The target is a DUF1858 domain-containing protein from Cytophagales.

Target sequence: MKDLNYLSPSELIEKYPEVATKFNWSARELGLFLKCKLLDGYYDRRKRSALIKEHSFLELVHFVNSVIDSQKINF

Starting binder: EEEEEEEEDEELDEAEIIIEAIIMFVRKALKKKIKKGKMSKEEIKKFVKEAEKFVEKYLKERGLSQFVERVKNIVKILILYAGYKLQQ

Predicted starting complex, target first:
């Protein structure tokens, strides 16, 4: 069974606006994360847009929440 | 054939170009260290501190001090998360 729902950076921001605001992530930053392989996905030439696995995004979000809380407390 | 992106300025934010370069540089350095063997938690923590110093110096030299904290956070996430994924 595949869990392969792909969303563009803009669609991810729209679907998860509180996450985008909390981390101050723009659509450009999510595309950058895909480029440096923090997120799983691919570039769709027809749409001229990155498509990011939603599960990969949520996994990163969960990890980031854990890391940021820990590190901010230790500053 | 590429589309020659006649308006590179539409997505070109000087700060974002610099941030991308920093992130890619840190990712490359991390990948080289992991190729030499698995990094311990202490080695990863040390690498994070070194990367944060690099980020701070690089951005301040270019007049982008307002982005230092954000980019430090991104680079920390990159090192911890990418290190986790690369060592799986």
């Amino acid at each position: 069974m595949k869990d392969l729902n792909y969303l563009s950076p803009s669609e991810l921001i729209e679907k998860y606006p509180e996450v985008a605001t909390k981390f101050n992530w723009s659509a450009r930053e999510l595309g950058l994360f895909l480029k440096c392989k923090l997120l799983d996905g691919y570039y769709d030439r027809r749409k001229r847009s990155a498509l990011i696995k939603e599960h990969s995004f949520l996994e990163l979000v969960h990890f980031v929440n854990s890391v940021i809380d820990s590190q901010k407390i230790n500053f | 054939e590429e589309e020659e992106e006649e308006e590179e300025d539409e997505e070109l934010d000087e700060a974002e170009i610099i941030i991308e370069a920093i992130i890619m540089f840190v990712r490359k350095a991390l990948k080289k260290k992991i190729k030499k063997g698995k990094m311990s938690k202490e080695e990863i923590k040390k690498f994070v501190k070194e990367a944060e110093k690099f980020v701070e110096k690089y951005l301040k030299e270019r007049g982008l001090s307002q982005f230092v904290e954000r980019v430090k956070n991104i680079v920390k996430i990159l090192i911890l998360y990418a290190g986790y994924k690369l060592q799986q």

Every structure and binding outcome here comes from prediction, and none has been measured.

The first candidate makes E3->T, K76->A and I77->M, and is a better predicted binder than the starting design. On the binder's third helix, I77 touched only target V64, whereas methionine also reaches F33, L38 and L60. Its longer, flexible chain plausibly fills this hydrophobic patch better, though the mutations are not tested separately. A76 gives up a hydrogen bond to target Q71, and position 3 makes no steady contact either way. This candidate becomes the current lead.

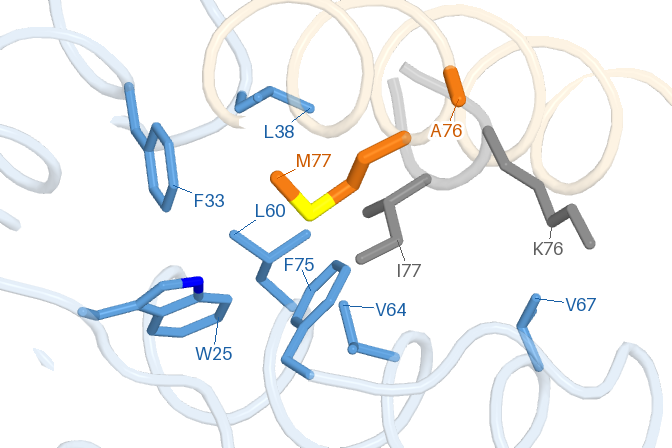
I77->M and K76->A, with old side chains gray, new ones orange and target residues blue, including F33, L38, L60 and V64. Throughout, dashed lines are the polar contacts of just the one model drawn; the discussion ignores those that don't recur across predictions.

D9->A, Y81->S and Y84->S together give a far poorer predicted binder, with no reliable pose. D9 had no steady contact, but Y81 lay against target L38, L60 and F63, and Y84 against F63. Trading both rings for small, polar serines probably strips away important hydrophobic packing.

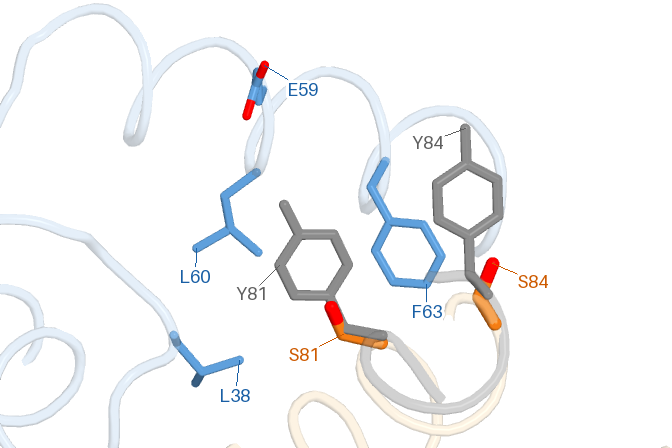
Y81->S and Y84->S, laid onto the lead's pose, near target L38, E59, L60 and F63.

With E16->K and I23->V, both on the first helix, the candidate is a far poorer predicted binder and cannot be placed with confidence. E16 formed a salt bridge with target R28, which lysine would be expected to repel. Valine shortens a side chain that rested on target L32 and C36. Either change could be responsible.

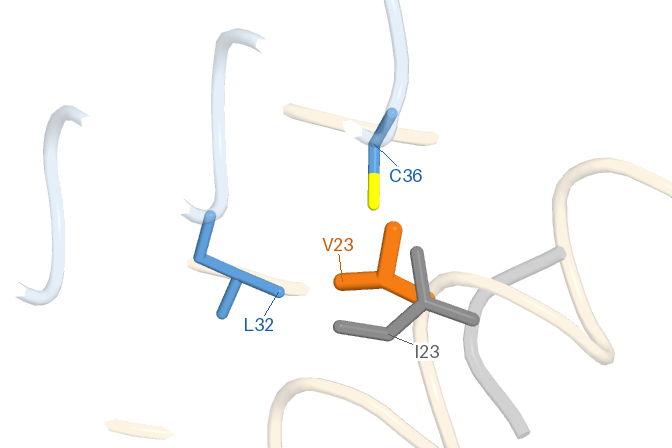
I23->V beside target L32 and C36.

I74->Y alone makes a far poorer predicted binder, leaving the pose uncertain. Isoleucine sat against target F33, and the larger tyrosine may be hard to accommodate there.

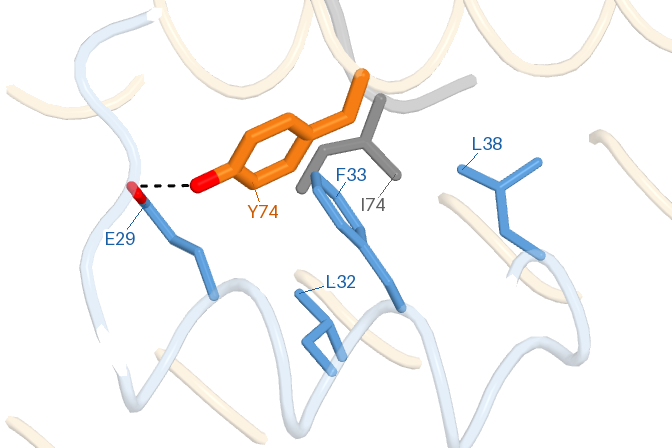
I74->Y beside target E29, L32, F33 and L38.

The candidate carrying E20->Q and L78->I is a far poorer predicted binder with no dependable placement. Glutamine removes the charge behind a salt bridge to target K35. L78 only grazed target C36 and L38, and isoleucine moves its branch closer to the helix backbone. The two effects cannot be separated.

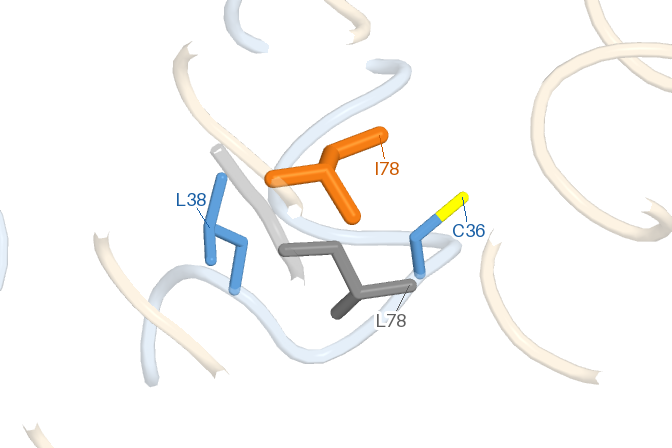
L78->I beside target C36 and L38.

A29->E, on the binder's first helix, yields a far better predicted binder. Neither residue has a steady contact with the target, so the contacts do not explain the gain. The current lead now includes this glutamate.

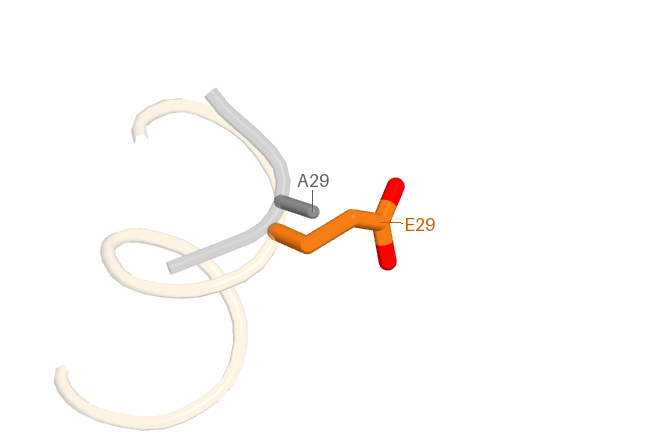
A29->E, with no target residue near enough to draw.

Pairing E8->P with L78->Y produces a far poorer predicted binder, and no pose is trustworthy. E8 made no steady contact, but proline can disrupt a helix. Tyrosine may also crowd the spot where L78 met target L38.

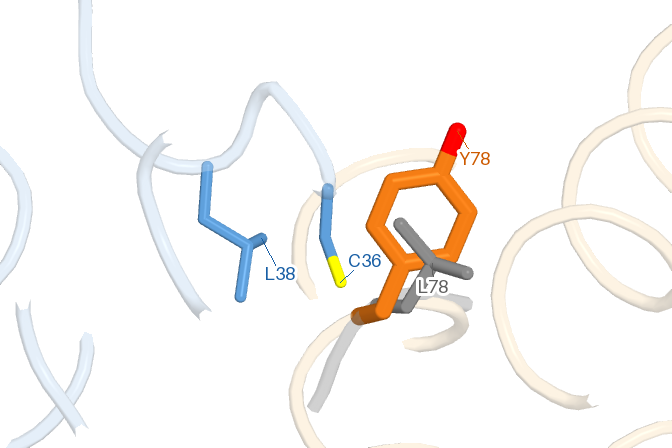
L78->Y near target C36 and L38.

Next come E20->R, K41->R and L80->V, which make a far poorer predicted binder without a settled pose. E20 lay against target K35, so arginine would bring like charges together. Valine may fall short of target F63, which L80 touched. K41, on the second helix, had no steady contact.

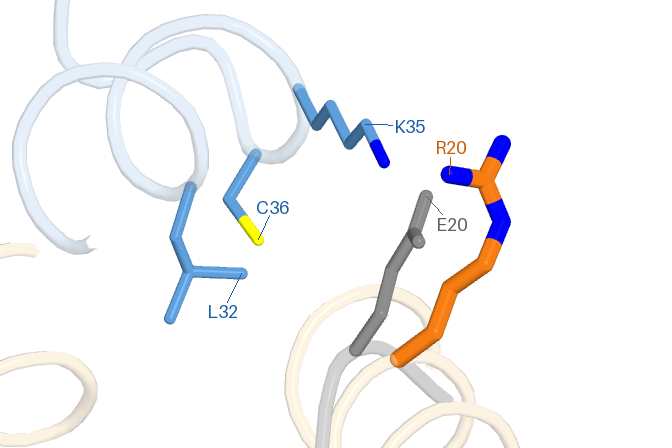
E20->R, laid onto the lead's pose, near target L32, K35 and C36.

D9->E, I19->T and L78->G add up to a better predicted binder. The longer E9 just reaches target R28, and T19 sits against target L32, which isoleucine only brushed. G78 keeps little of leucine's contact with target L38. Elsewhere on the first helix, E16, E20 and M24 gain contacts with target L32, C36 and K37 respectively, while I23, R27 and M77 lose some packing. Less bulk may let the helices settle differently, but no single mutation can take the credit. All three enter the current lead.

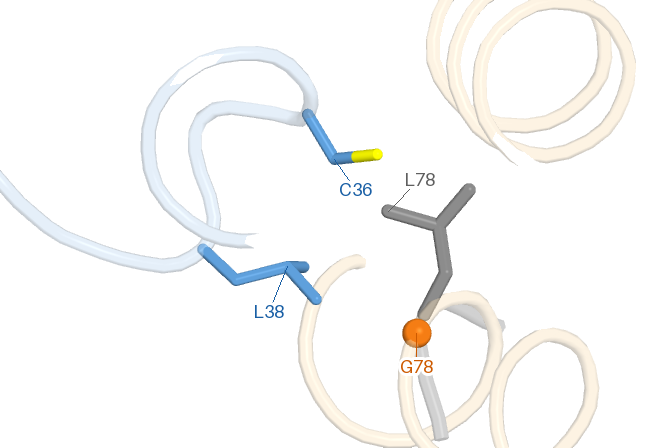
L78->G near target C36 and L38.

Tried on this lead, I74->Y gives a poorer predicted binder. Tyrosine keeps isoleucine's packing on target E29 and F33 and adds a hydrogen bond to that glutamate. However, the binder shifts, L12 and D13 lose hold of target R28, and K45 loses its hydrogen bond to target Q71. The ring seems to fit only at the expense of contacts elsewhere.

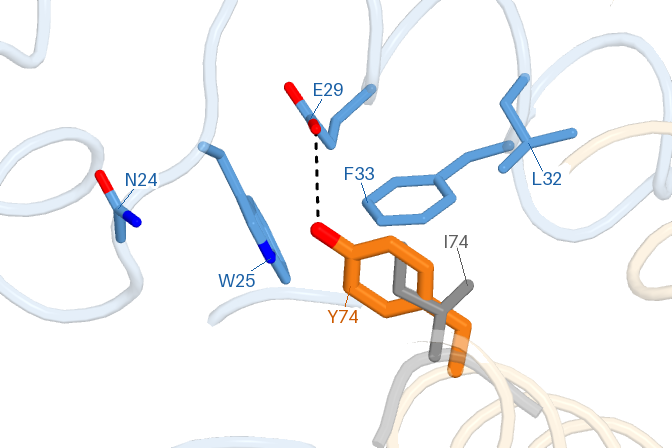
I74->Y among target N24, W25, E29, L32 and F33.

A poorer predicted binder results from L12->F, I74->L and L80->N. F12 lies against target R28 as leucine did. L74 keeps target F33 but loses E29, and the polar N80 keeps target F63 but loses F75. The bond from K45 to target Q71 also disappears. Thinner packing along the third helix is a plausible cause.

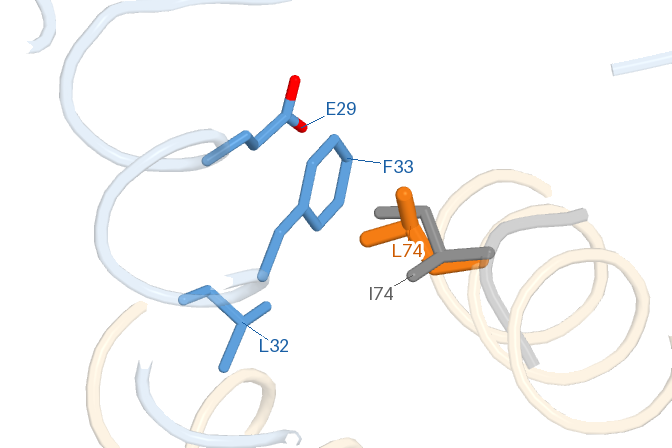
I74->L beside target E29, L32 and F33.

E20->W leaves the candidate a far poorer predicted binder. Tryptophan still touches target K35 and C36 and adds a hydrogen bond to the K35 backbone, but the pose moves. Binder K45, R70 and L80 lose contacts with target Q71, the N24 backbone and F75 respectively. The bulky ring, lacking glutamate's charge, appears to cost more across the interface than it gains locally.

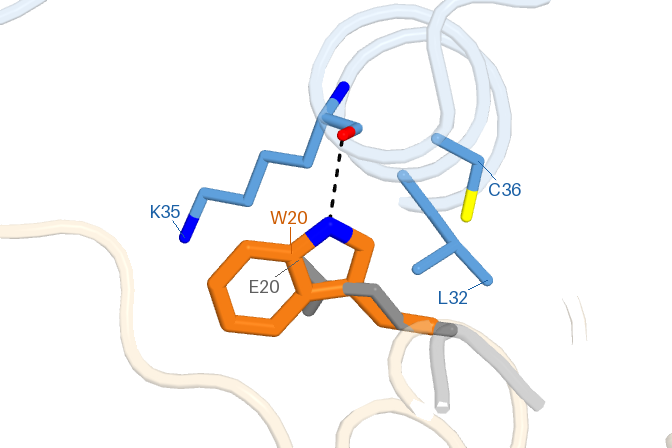
E20->W beside target L32, K35 and C36.

Combining D13->A with E20->D makes a far poorer predicted binder. D20 keeps the packing on target K35 and C36 and gains a salt bridge to K35. A13, however, gives up a salt bridge to target R28, and K85 no longer rests on target E59. The lost acid at 13 is a likely cause, although the shorter chain at 20 may contribute.

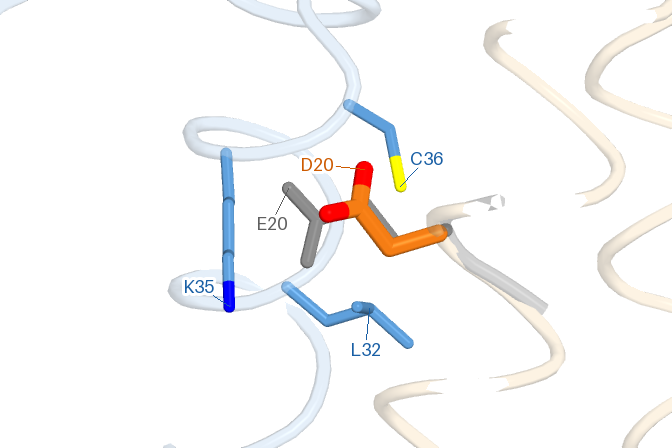
E20->D beside target L32, K35 and C36.

With L12->E, L80->E and Y81->L, the candidate is a far poorer predicted binder, and its position is unresolved. L12 touched target R28, which a glutamate might suit. E80, though, would put a charge where leucine met target F63 and F75, and L81 offers less surface than tyrosine to target L38, L60 and F63. These changes to hydrophobic packing are the likelier problem.

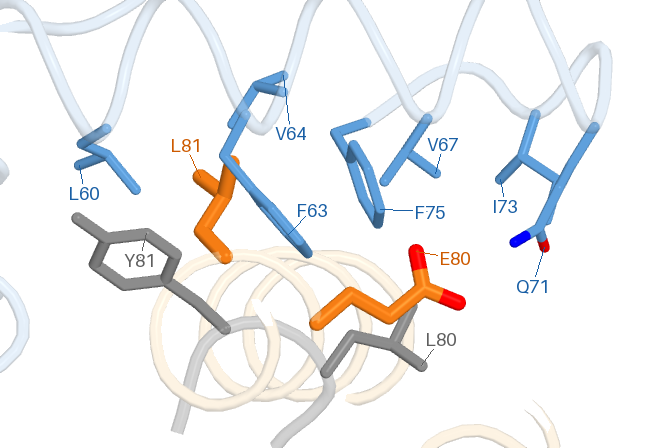
Y81->L and L80->E, laid onto the lead's pose, near target L60, F63, V64 and F75.

L12->R with N73->Q is a better predicted binder. R12 keeps the packing on target R28 despite the like charge, perhaps tolerated because binder acids lie nearby. Q73 touches target F75, as asparagine did. Binder R70 gains a hydrogen bond to the target F23 backbone and packing on N24, which may explain more than either mutated residue's own contacts. Both mutations join the current lead.

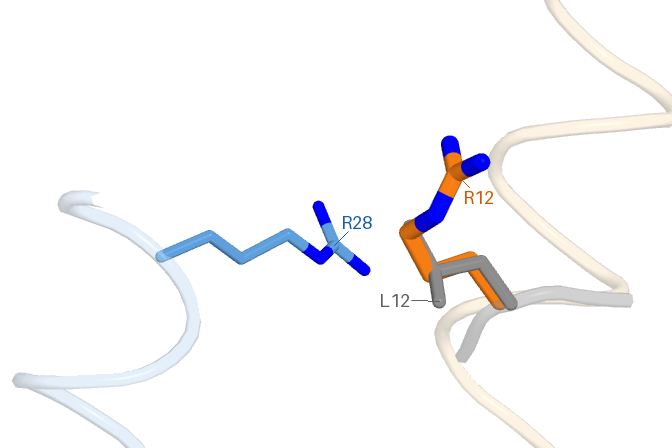
L12->R next to target R28.

R27->L turns out a poorer predicted binder. Arginine only skimmed target K37, while leucine packs on target L38, and E20 gains contact with target L32. Yet R12, E16 and M24 lose packing on target R28, L32 and K37 respectively, suggesting a looser fit along the first helix.

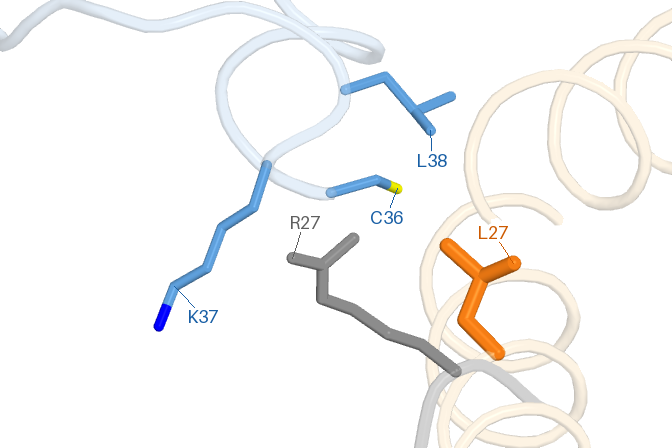
R27->L near target C36, K37 and L38.

Together, E16->Q, R27->M and Y81->E give a far poorer predicted binder that finds no convincing pose. Glutamine cannot keep the salt bridge to target R28, and methionine replaces an arginine in only light contact with target K37. E81 would put a charge where tyrosine met target L38, L60 and F63. The changes at 16 and 81 are the main suspects.

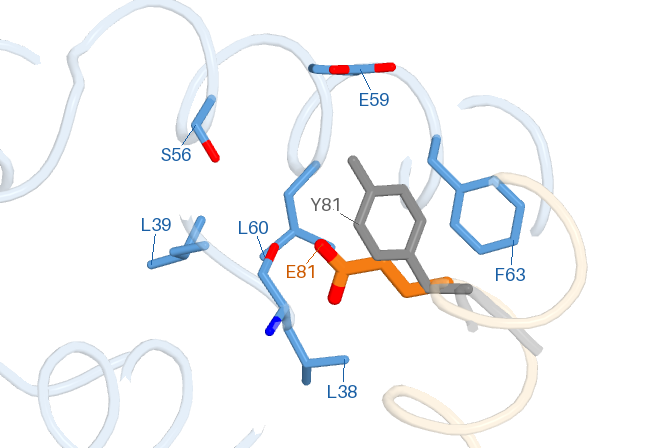
Y81->E, laid onto the lead's pose, near target L38, E59, L60 and F63.

The best design is the lead carrying E3->T, D9->E, L12->R, I19->T, A29->E, N73->Q, K76->A, I77->M and L78->G. It is a far better predicted binder than the starting design, and its interface is modelled with confidence.

Final binder: EETEEEEEEEERDEAEIITEAIIMFVRKELKKKIKKGKMSKEEIKKFVKEAEKFVEKYLKERGLSQFVERVKQIVAMGILYAGYKLQQ

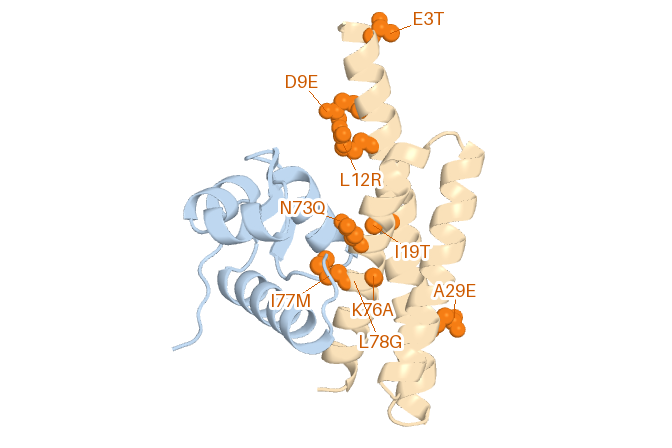
The final complex, with the target pale blue, the binder pale orange and side chains that differ from the start as orange spheres.

On the binder's first helix, the predictions favor acids at 9, 13 and 16 around target R28, and glutamate at 20 beside target K35. T19, I23 and M24 cover target L32, C36 and K37. Arginine is preferred to leucine at 27, and glutamate to alanine at 29, the latter for no reason visible in the contacts.

On the third helix, they favor hydrophobic side chains: isoleucine at 74 against target F33, methionine at 77 reaching W25, F33, V64 and F75, leucine at 80 against F63 and F75, and tyrosines at 81 and 84 around F63. Position 78 can be as small as glycine. Polar contacts border this packing, with binder R70 meeting target E29 and the F23 and N24 backbone, K85 meeting target E59, and the second helix's K45 meeting target Q71.

The predictions argue most directly against tyrosine at 74 and tryptophan at 20, where a new hydrogen bond came with a shifted pose. On weaker evidence from combined mutations, they also disfavor removing the acids at 13, 16 or 20, and placing smaller or charged side chains at 80 and 81.